# Mutating a nanobody against a PRC-barrel protein

The surface covered by this nanobody is a patch of beta strands and neighboring loops on a PRC-barrel domain-containing protein from Acidimicrobium ferrooxidans. No binding measurements lie behind what follows: every structure and every outcome was computed.

The target sequence, which may be one domain of the protein: MIAMAWLVNERGRVLGTLDAAGPVIWHTEDSHGLLISTPIALWSGLGELGDALALALDRNGLVRSTVRLHPWRPRLVVAPWRIVVLPRALWHDAPPSAGDRLEVRR

The starting nanobody, 126 residues long: QVQLVESGGGLVQAGGSLRLSCAVSGRISGSYALGWFRQAPGKEREFVATIIWSDGRTLYADSVKGRFTISRDTAKNMVFLQMNSLKIEDTALYYCAVLEIPIEGGGGIDLDPDYWGQGTQVTVSS

A model of the two together, with the target as the first chain:
Amino acid sequence: MIAMAWLVNERGRVLGTLDAAGPVIWHTEDSHGLLISTPIALWSGLGELGDALALALDRNGLVRSTVRLHPWRPRLVVAPWRIVVLPRALWHDAPPSAGDRLEVRR
Amino acid sequence: QVQLVESGGGLVQAGGSLRLSCAVSGRISGSYALGWFRQAPGKEREFVATIIWSDGRTLYADSVKGRFTISRDTAKNMVFLQMNSLKIEDTALYYCAVLEIPIEGGGGIDLDPDYWGQGTQVTVSS
Repeated sequence: MIAMAWLVNERGRVLGTLDAAGPVIWHTEDSHGLLISTPIALWSGLGELGDALALALDRNGLVRSTVRLHPWRPRLVVAPWRIVVLPRALWHDAPPSAGDRLEVRR
Repeated sequence: QVQLVESGGGLVQAGGSLRLSCAVSGRISGSYALGWFRQAPGKEREFVATIIWSDGRTLYADSVKGRFTISRDTAKNMVFLQMNSLKIEDTALYYCAVLEIPIEGGGGIDLDPDYWGQGTQVTVSS
């Protein structure tokens, strides 16, 4: 949680910054995404949540699936390795999709 | 058809310990995780702990980390939750759940009572 990370695509473009987060998600902010270094997370559907997209990553950084997350709908997010949550503010023109390869840099 | 049977709940004094068990029967294909969730009266159901079946990696809610230990017995298709240093706020109905993980990807799973056991009550008294 104290170390900031960068989400980078395979062309080296920075897509946003990430804060480390625990597996139960109560809060999101527009300024950064969340890095959950576990293969399972709970989107609580409560608290200070906005619209977001969860990216299910495998060990090679490949986005295996994406999961839409909404303020009032609790969901479990499952991934092969780790999970990145991007608030809508960080989608810009288009968020990452399944098949994209991403890197988490410190 | 997957069936989950929880046991081991009961009444215990604060500072005490309990061990919950979850027996999983039926056909489970592919990769999966087993988890414990709890719900106190008047509160939302919350995640407690989970274990990835294939590699044994675990995940704990911050509120229980260091006090609870999830483990598995792969031969018997069972998952356990050892709860130590129990606090009054741990009082809740504890549920076991099985989460099927897609073989090649991931996904979102709506919380759905059909994927849960009946629950086992844990009551911690002062």

Residues are numbered sequentially along each chain, rather than by an antibody scheme. A script chose the mutations, and each mutant was built from and compared with the working design, meaning the best one so far. At the outset, the nanobody had no reliably modelled position on the target.

## Leucine 59 to isoleucine

When introduced into the nanobody's CDR2 loop, leucine 59 to isoleucine had essentially no effect on predicted binding. The swap preserved size and hydrophobicity, but neither version settled on the target, so there were no contacts to compare. Leucine stayed.

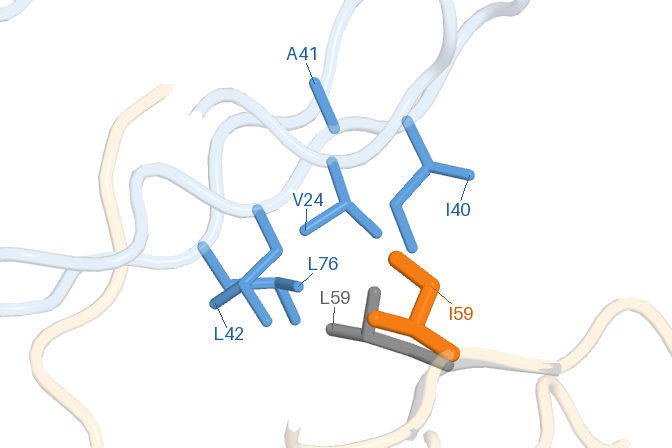
Leucine 59 (gray, overlaid on the mutant's pose) to isoleucine (orange), with target residues including Ile40, Ala41 and Leu42 in blue. In every panel, a dashed line is a polar contact in that particular model; the description keeps to bonds found in a majority of the models.

## Leucine 59 to glycine

Following mutation of leucine 59 to glycine, the nanobody was predicted to bind more weakly. Glycine removed a hydrophobic side chain and allowed the backbone more freedom. Either might have mattered, but both placements were too uncertain to tell.

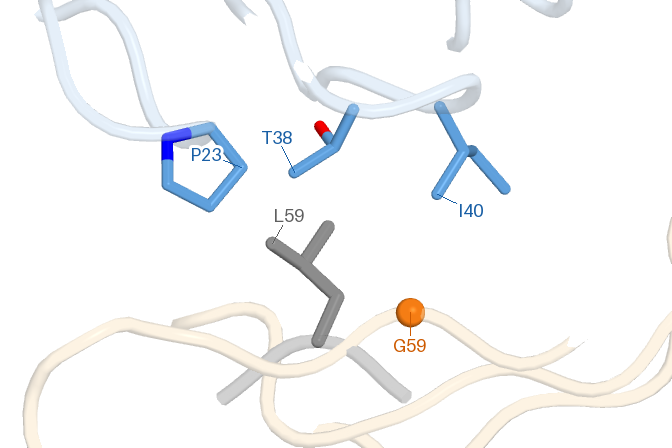
Leucine 59 to glycine, with target Pro23, Thr38 and Ile40.

## Leucine 99 to glycine

The predicted consequence of leucine 99 to glycine, in CDR3, was roughly preserved binding. With no trustworthy complex before or after, this said little about the leucine's role, and the starting sequence remained the working design.

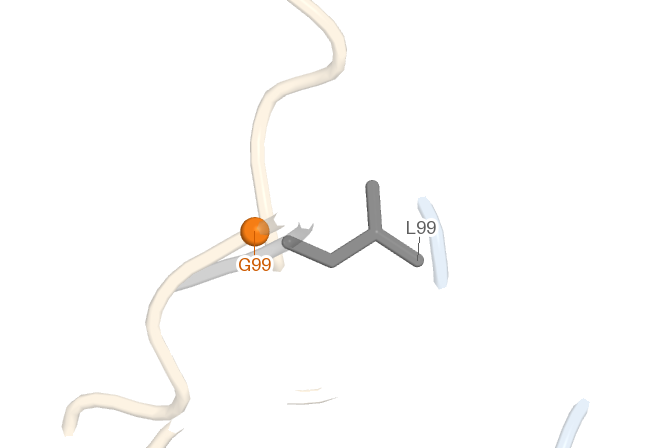
Leucine 99 to glycine, overlaid on the mutant's pose, with no target residue near enough to draw.

## Isoleucine 52 to glutamate and leucine 111 to alanine

Together, isoleucine 52 to glutamate in CDR2 and leucine 111 to alanine in CDR3 made the nanobody inferior to the working design in predicted binding. One added charge and the other removed hydrophobic bulk. The complex remained ill defined, and their effects could not be separated.

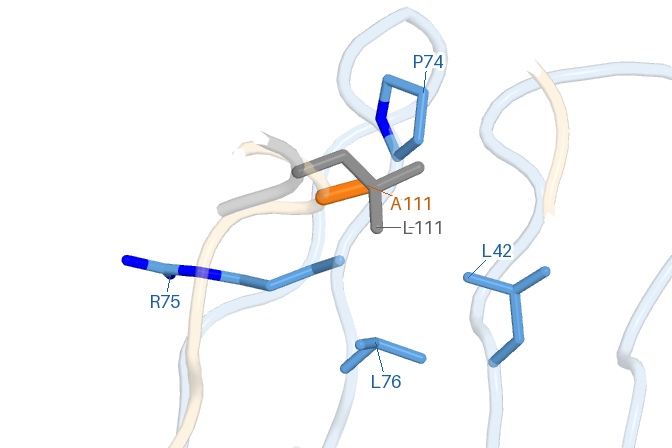
Leucine 111 to alanine, with target Leu42, Pro74, Arg75 and Leu76.

## Serine 31 to proline and glycine 106 to alanine

As for serine 31 to proline in CDR1 with glycine 106 to alanine in CDR3, the nanobody ended up binding better in the prediction. This mutant became the working design, and it had a well-defined place on the target.

Pro31 made no consistent target contact, while Ala106 only brushed the target's Ala56, Arg64, Ser65, Val78, Ala79 and Pro80. Both mutations restrict backbone motion, so they may have steadied their loops, though neither can be credited alone.

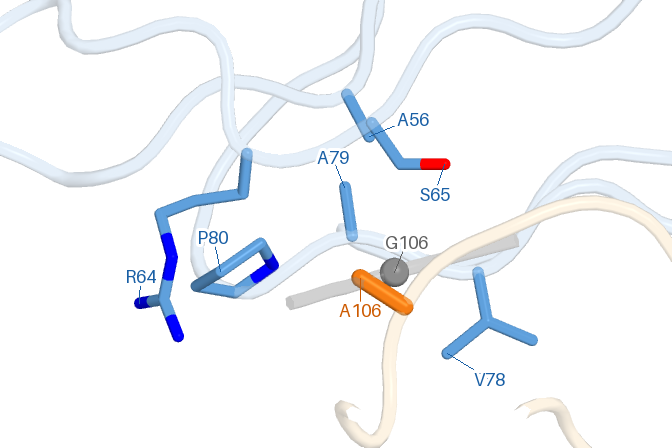
Glycine 106 to alanine, with target Ala56, Arg64, Ser65, Val78, Ala79 and Pro80.

## Leucine 59 to aspartate and aspartate 110 to asparagine

Introduced together, leucine 59 to aspartate and aspartate 110 to asparagine severely impaired predicted binding. Leu59 had nestled against the target's Pro23, Ile40, Ala41 and Leu42, while Asp110 in CDR3 had formed salt bridges with target Arg73 and Arg75.

The mutant lost its defined placement. Putting charge on a nonpolar patch and neutralizing the arginines' partner were both plausible causes.

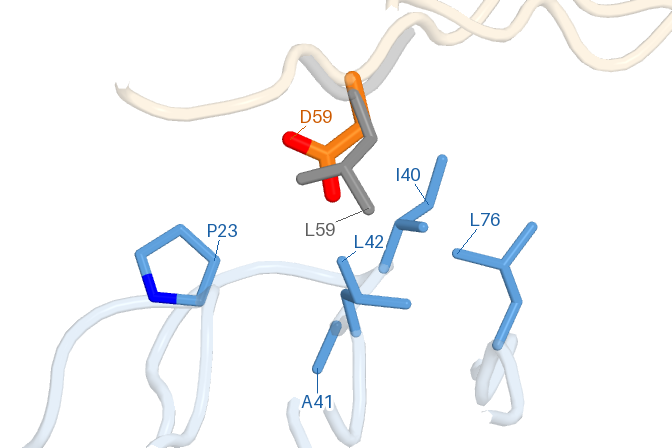
Leucine 59 to aspartate, overlaid on the working design's pose, with target Pro23, Ile40, Ala41 and Leu42.

## Leucine 111 to tryptophan

Following leucine 111 to tryptophan, the nanobody was expected to bind more weakly. Leu111 had rested against the target's Leu42, Pro74 and Leu76, whereas the mutant could not be placed reliably. Tryptophan is also hydrophobic, but its broad, rigid rings probably fitted this spot less well.

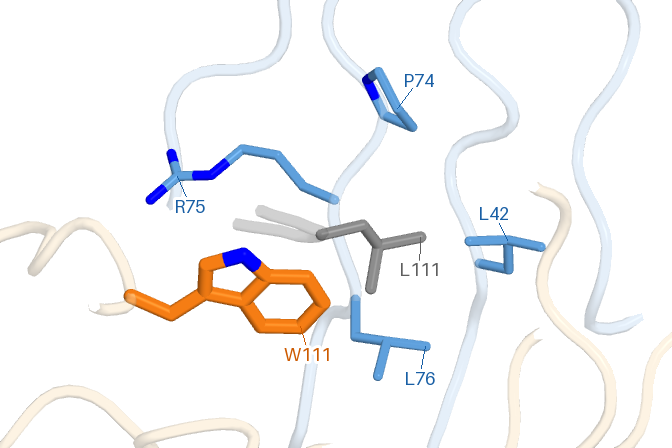
Leucine 111 to tryptophan, overlaid on the working design's pose, with target Leu42, Pro74, Arg75 and Leu76.

## Isoleucine 109 to serine

The computed consequence of isoleucine 109 to serine, in CDR3, was greatly weakened binding. Ile109 had engaged the target's Leu76 through both nonpolar contact and a hydrogen bond between their backbones. No dependable complex remained.

Serine could in principle make the same backbone bond, which suggests that isoleucine's hydrophobic bulk, or its preference for an extended backbone, supported the pairing.

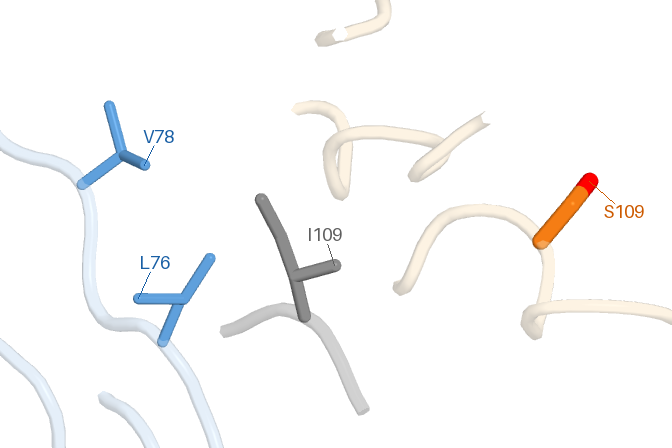
Isoleucine 109 to serine, overlaid on the working design's pose, with target Leu76 and Val78.

## Leucine 99 to isoleucine

In terms of predicted binding, leucine 99 to isoleucine left the nanobody far inferior to the working design. Leu99 had only grazed the target's Leu76, yet the mutant's placement became uncertain. So light a contact does not explain the loss. Glycine had been tolerated here, but in a design that had no defined interface to disturb.

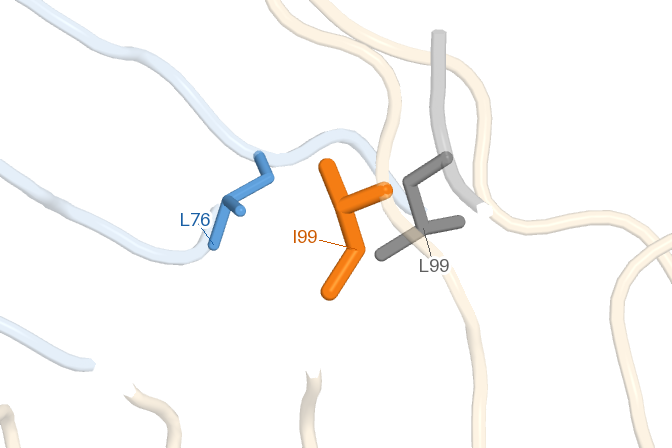
Leucine 99 to isoleucine, with target Leu76.

## Threonine 58 to phenylalanine

With threonine 58 to phenylalanine, in CDR2, the nanobody ended up with far better predicted binding, and the mutation joined the working design. Both the old and new residues made just a glancing contact with the target's Ile40, and elsewhere the nanobody's Leu111 lost its packing against target Leu42.

The contacts do not account for the gain. The aromatic ring may have helped organize CDR2 itself.

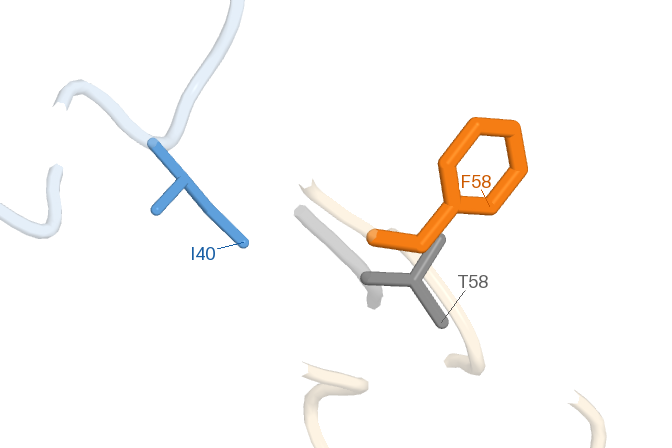
Threonine 58 to phenylalanine, with target Ile40.

## Isoleucine 52 to tryptophan and glycine 107 to tyrosine

When introduced as a pair, isoleucine 52 to tryptophan and glycine 107 to tyrosine sharply impaired modelled binding. Ile52 had leaned on the target's Ile40, and Gly107 in CDR3 had hydrogen-bonded through its backbone to that of target Val78. The mutant found no convincing position. Either large ring could have crowded a close contact.

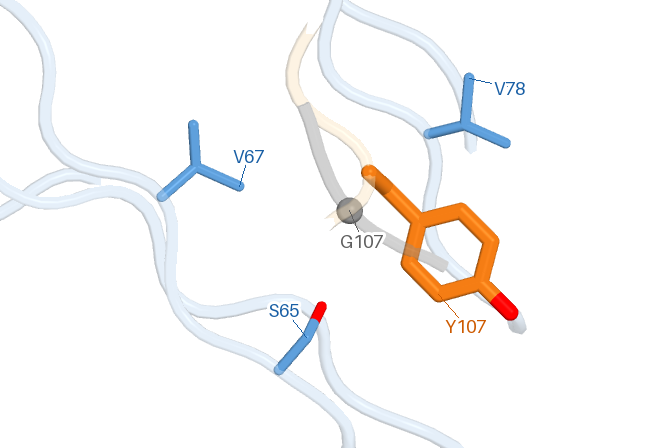
Glycine 107 to tyrosine, with target Ser65, Val67 and Val78.

## Glycine 107 to proline

Following glycine 107 to proline, the nanobody was predicted to bind much more weakly. The backbone bond to target Val78 disappeared, and Pro107 kept no stable target contact. Proline has no amide hydrogen and little backbone freedom, so it probably could not adopt glycine's geometry.

The whole nanobody shifted. Its Phe47 and Leu59 gained contact with target Val24, and its Ile101 with Leu76. However, its Arg57 left target Pro39, and its Asp62 lost both packing against Val24 and a hydrogen bond to Trp26.

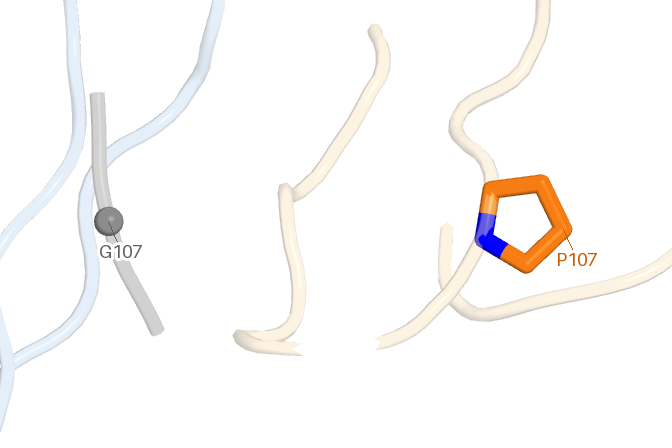
Glycine 107 to proline, overlaid on the mutant's pose, with no target residue near enough to draw.

## Glycine 108 to threonine

The predicted consequence of glycine 108 to threonine, in CDR3, was much weaker binding. Gly108 had skimmed the target's Val67, Arg75 and Leu76, while Thr108 pressed against Val67, Arg75 and Val77.

That closer local contact came with losses elsewhere. The nanobody's Asp62 let go of target Val24 and Trp26, and its Asp110 lost the salt bridge to Arg73. The added side chain may have acted as a wedge.

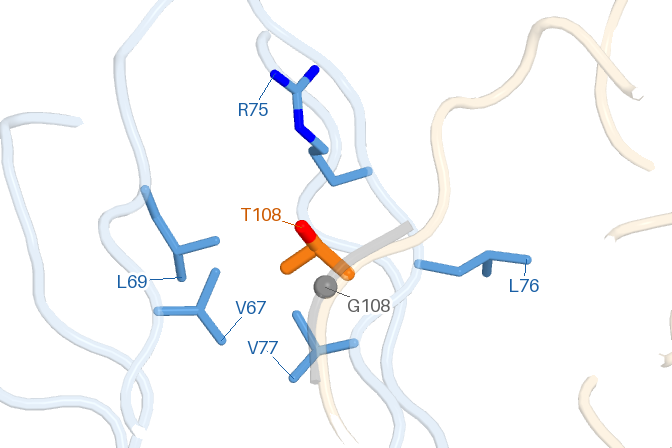
Glycine 108 to threonine, with target Val67, Arg75, Leu76 and Val77.

## Threonine 50 to tyrosine

For predicted binding, threonine 50 to tyrosine made the nanobody far inferior to the working design. Thr50 in CDR2 had been in marginal contact with the target's Leu76, and the mutant had no settled placement. There may have been too little room for an aromatic ring.

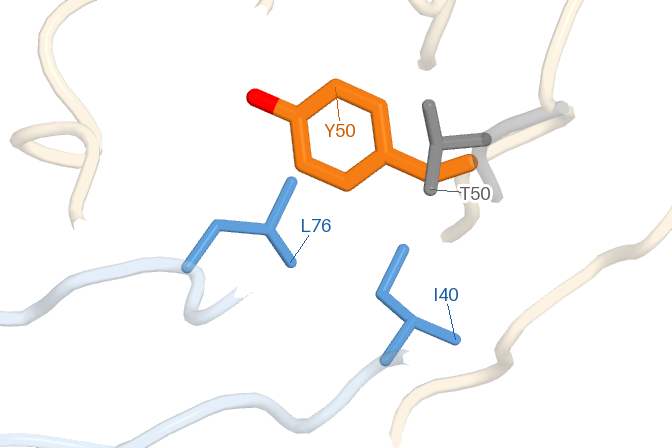
Threonine 50 to tyrosine, with target Ile40 and Leu76.

## Isoleucine 52 to leucine and leucine 59 to alanine

As for isoleucine 52 to leucine with leucine 59 to alanine, the nanobody ended up binding far worse in the model. Both original residues had lain against the target's Ile40, with Leu59 also covering Pro23, Ala41 and Leu42. The complex became uncertain.

Shortening Leu59 would fit the earlier glycine result, but the altered branching at position 52 could also have contributed.

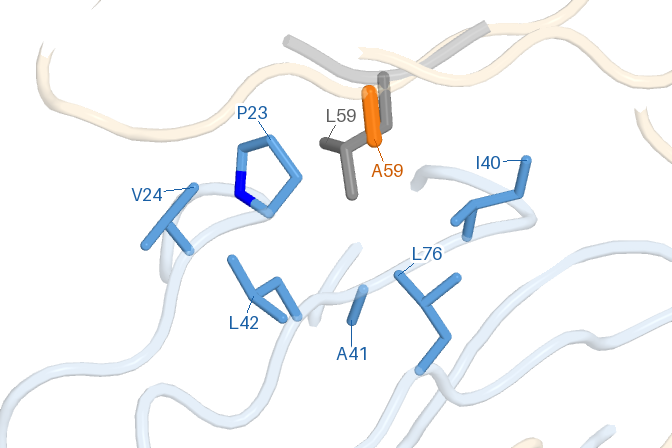
Leucine 59 to alanine, with target Pro23, Val24, Ile40, Ala41 and Leu42.

## Glycine 107 to leucine

Introducing glycine 107 to leucine strongly impaired predicted binding. Where glycine had paired with the backbone of target Val78, leucine gave no reliable complex. Unlike proline, leucine keeps its amide hydrogen, so the replacements here more likely shared a problem of bulk or backbone shape.

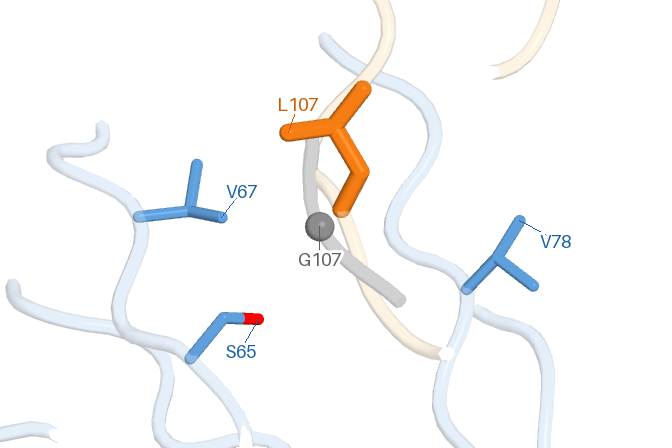
Glycine 107 to leucine, with target Ser65, Val67 and Val78.

## Glycine 108 to isoleucine

After glycine 108 to isoleucine, the nanobody was expected to bind far more weakly. Glycine's light touch on the target's Val67, Arg75 and Leu76 gave way to an unresolved placement. Isoleucine and threonine differ in polarity but both branch next to the backbone, pointing to size or shape as the difficulty.

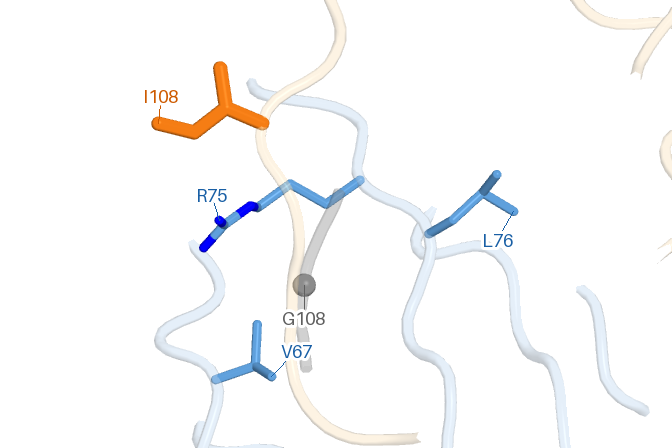
Glycine 108 to isoleucine, overlaid on the working design's pose, with target Val67, Arg75 and Leu76.

## Isoleucine 103 to glycine

The computed consequence of isoleucine 103 to glycine, in CDR3, was strengthened binding, and this mutant became the working design. Neither residue held a lasting contact with the target, but the nanobody's nearby Ile101 now packed against target Val78. Glycine may have let the loop bend enough to bring it there.

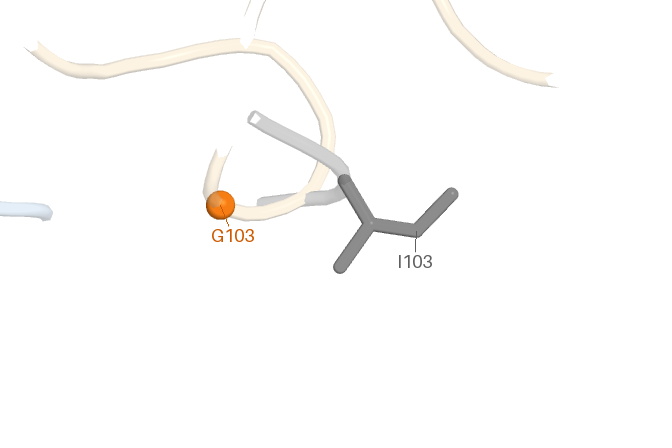
Isoleucine 103 to glycine, overlaid on the mutant's pose, with no target residue near enough to draw.

## Leucine 111 to valine

In predicted binding, leucine 111 to valine left the nanobody far behind the working design. Leucine had contacted the target's Pro74 and Leu76, while valine kept Pro74 but traded Leu76 for Arg75. Given the tryptophan and alanine mutants, this position probably needed leucine's particular reach and shape.

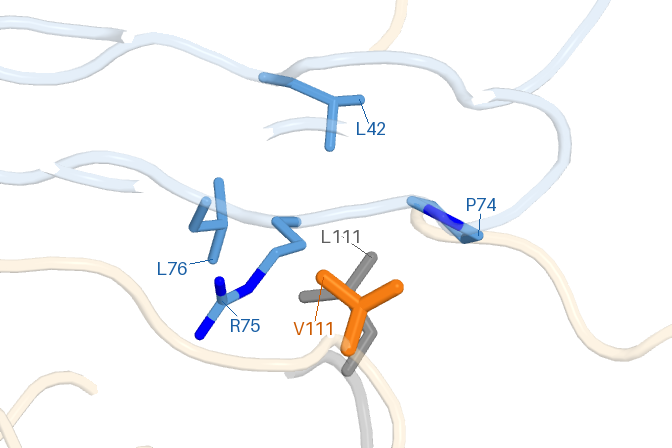
Leucine 111 to valine, with target Leu42, Pro74, Arg75 and Leu76.

## The resulting design

The best design combined serine 31 to proline, threonine 58 to phenylalanine, isoleucine 103 to glycine and glycine 106 to alanine. It had a confidently modelled interface and was predicted to bind far better than the starting nanobody.

Its sequence: QVQLVESGGGLVQAGGSLRLSCAVSGRISGPYALGWFRQAPGKEREFVATIIWSDGRFLYADSVKGRFTISRDTAKNMVFLQMNSLKIEDTALYYCAVLEIPGEGAGGIDLDPDYWGQGTQVTVSS

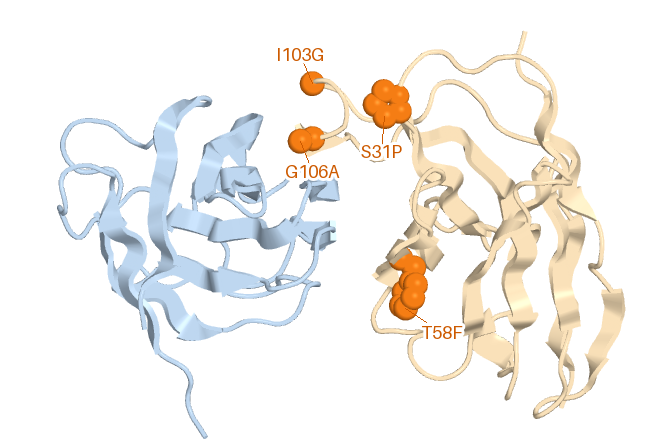
The final complex, with the target pale blue, the nanobody pale orange and the side chains that differ from the start as orange spheres.

## What this target wants from a binder

The predictions favored a CDR3 lying backbone to backbone with a target strand, pairing Gly107 with Val78 and Ile109 with Leu76. Glycine was preferred at binder positions 107 and 108, a hydrophobic isoleucine at 109, and leucine at 111 against target Pro74 and Leu76. The binder's Ile101 added packing against Val78.

A hydrophobic patch carried much of the remaining interface. The binder's Ile52 met target Ile40, its Leu59 covered Pro23, Ile40, Ala41 and Leu42, and its framework Phe47 met Leu42 and Leu76. Elsewhere, binder Arg57 rested on Pro39, Asp62 touched Val24 and hydrogen-bonded to Trp26, and Asp110 offered a negative charge to Arg75. Asp110 and Ile52 were only changed in double mutants, so their individual importance is less certain.

The predictions argued against adding bulk at binder positions 50, 107 and 108, putting a small polar residue at 109, shrinking or charging Leu59, resizing Leu111, or swapping Leu99 for isoleucine. They favored preserving the main contacts and tuning loop residues with little or no target contact of their own, as with Phe58, Gly103, and the pair Pro31 and Ala106.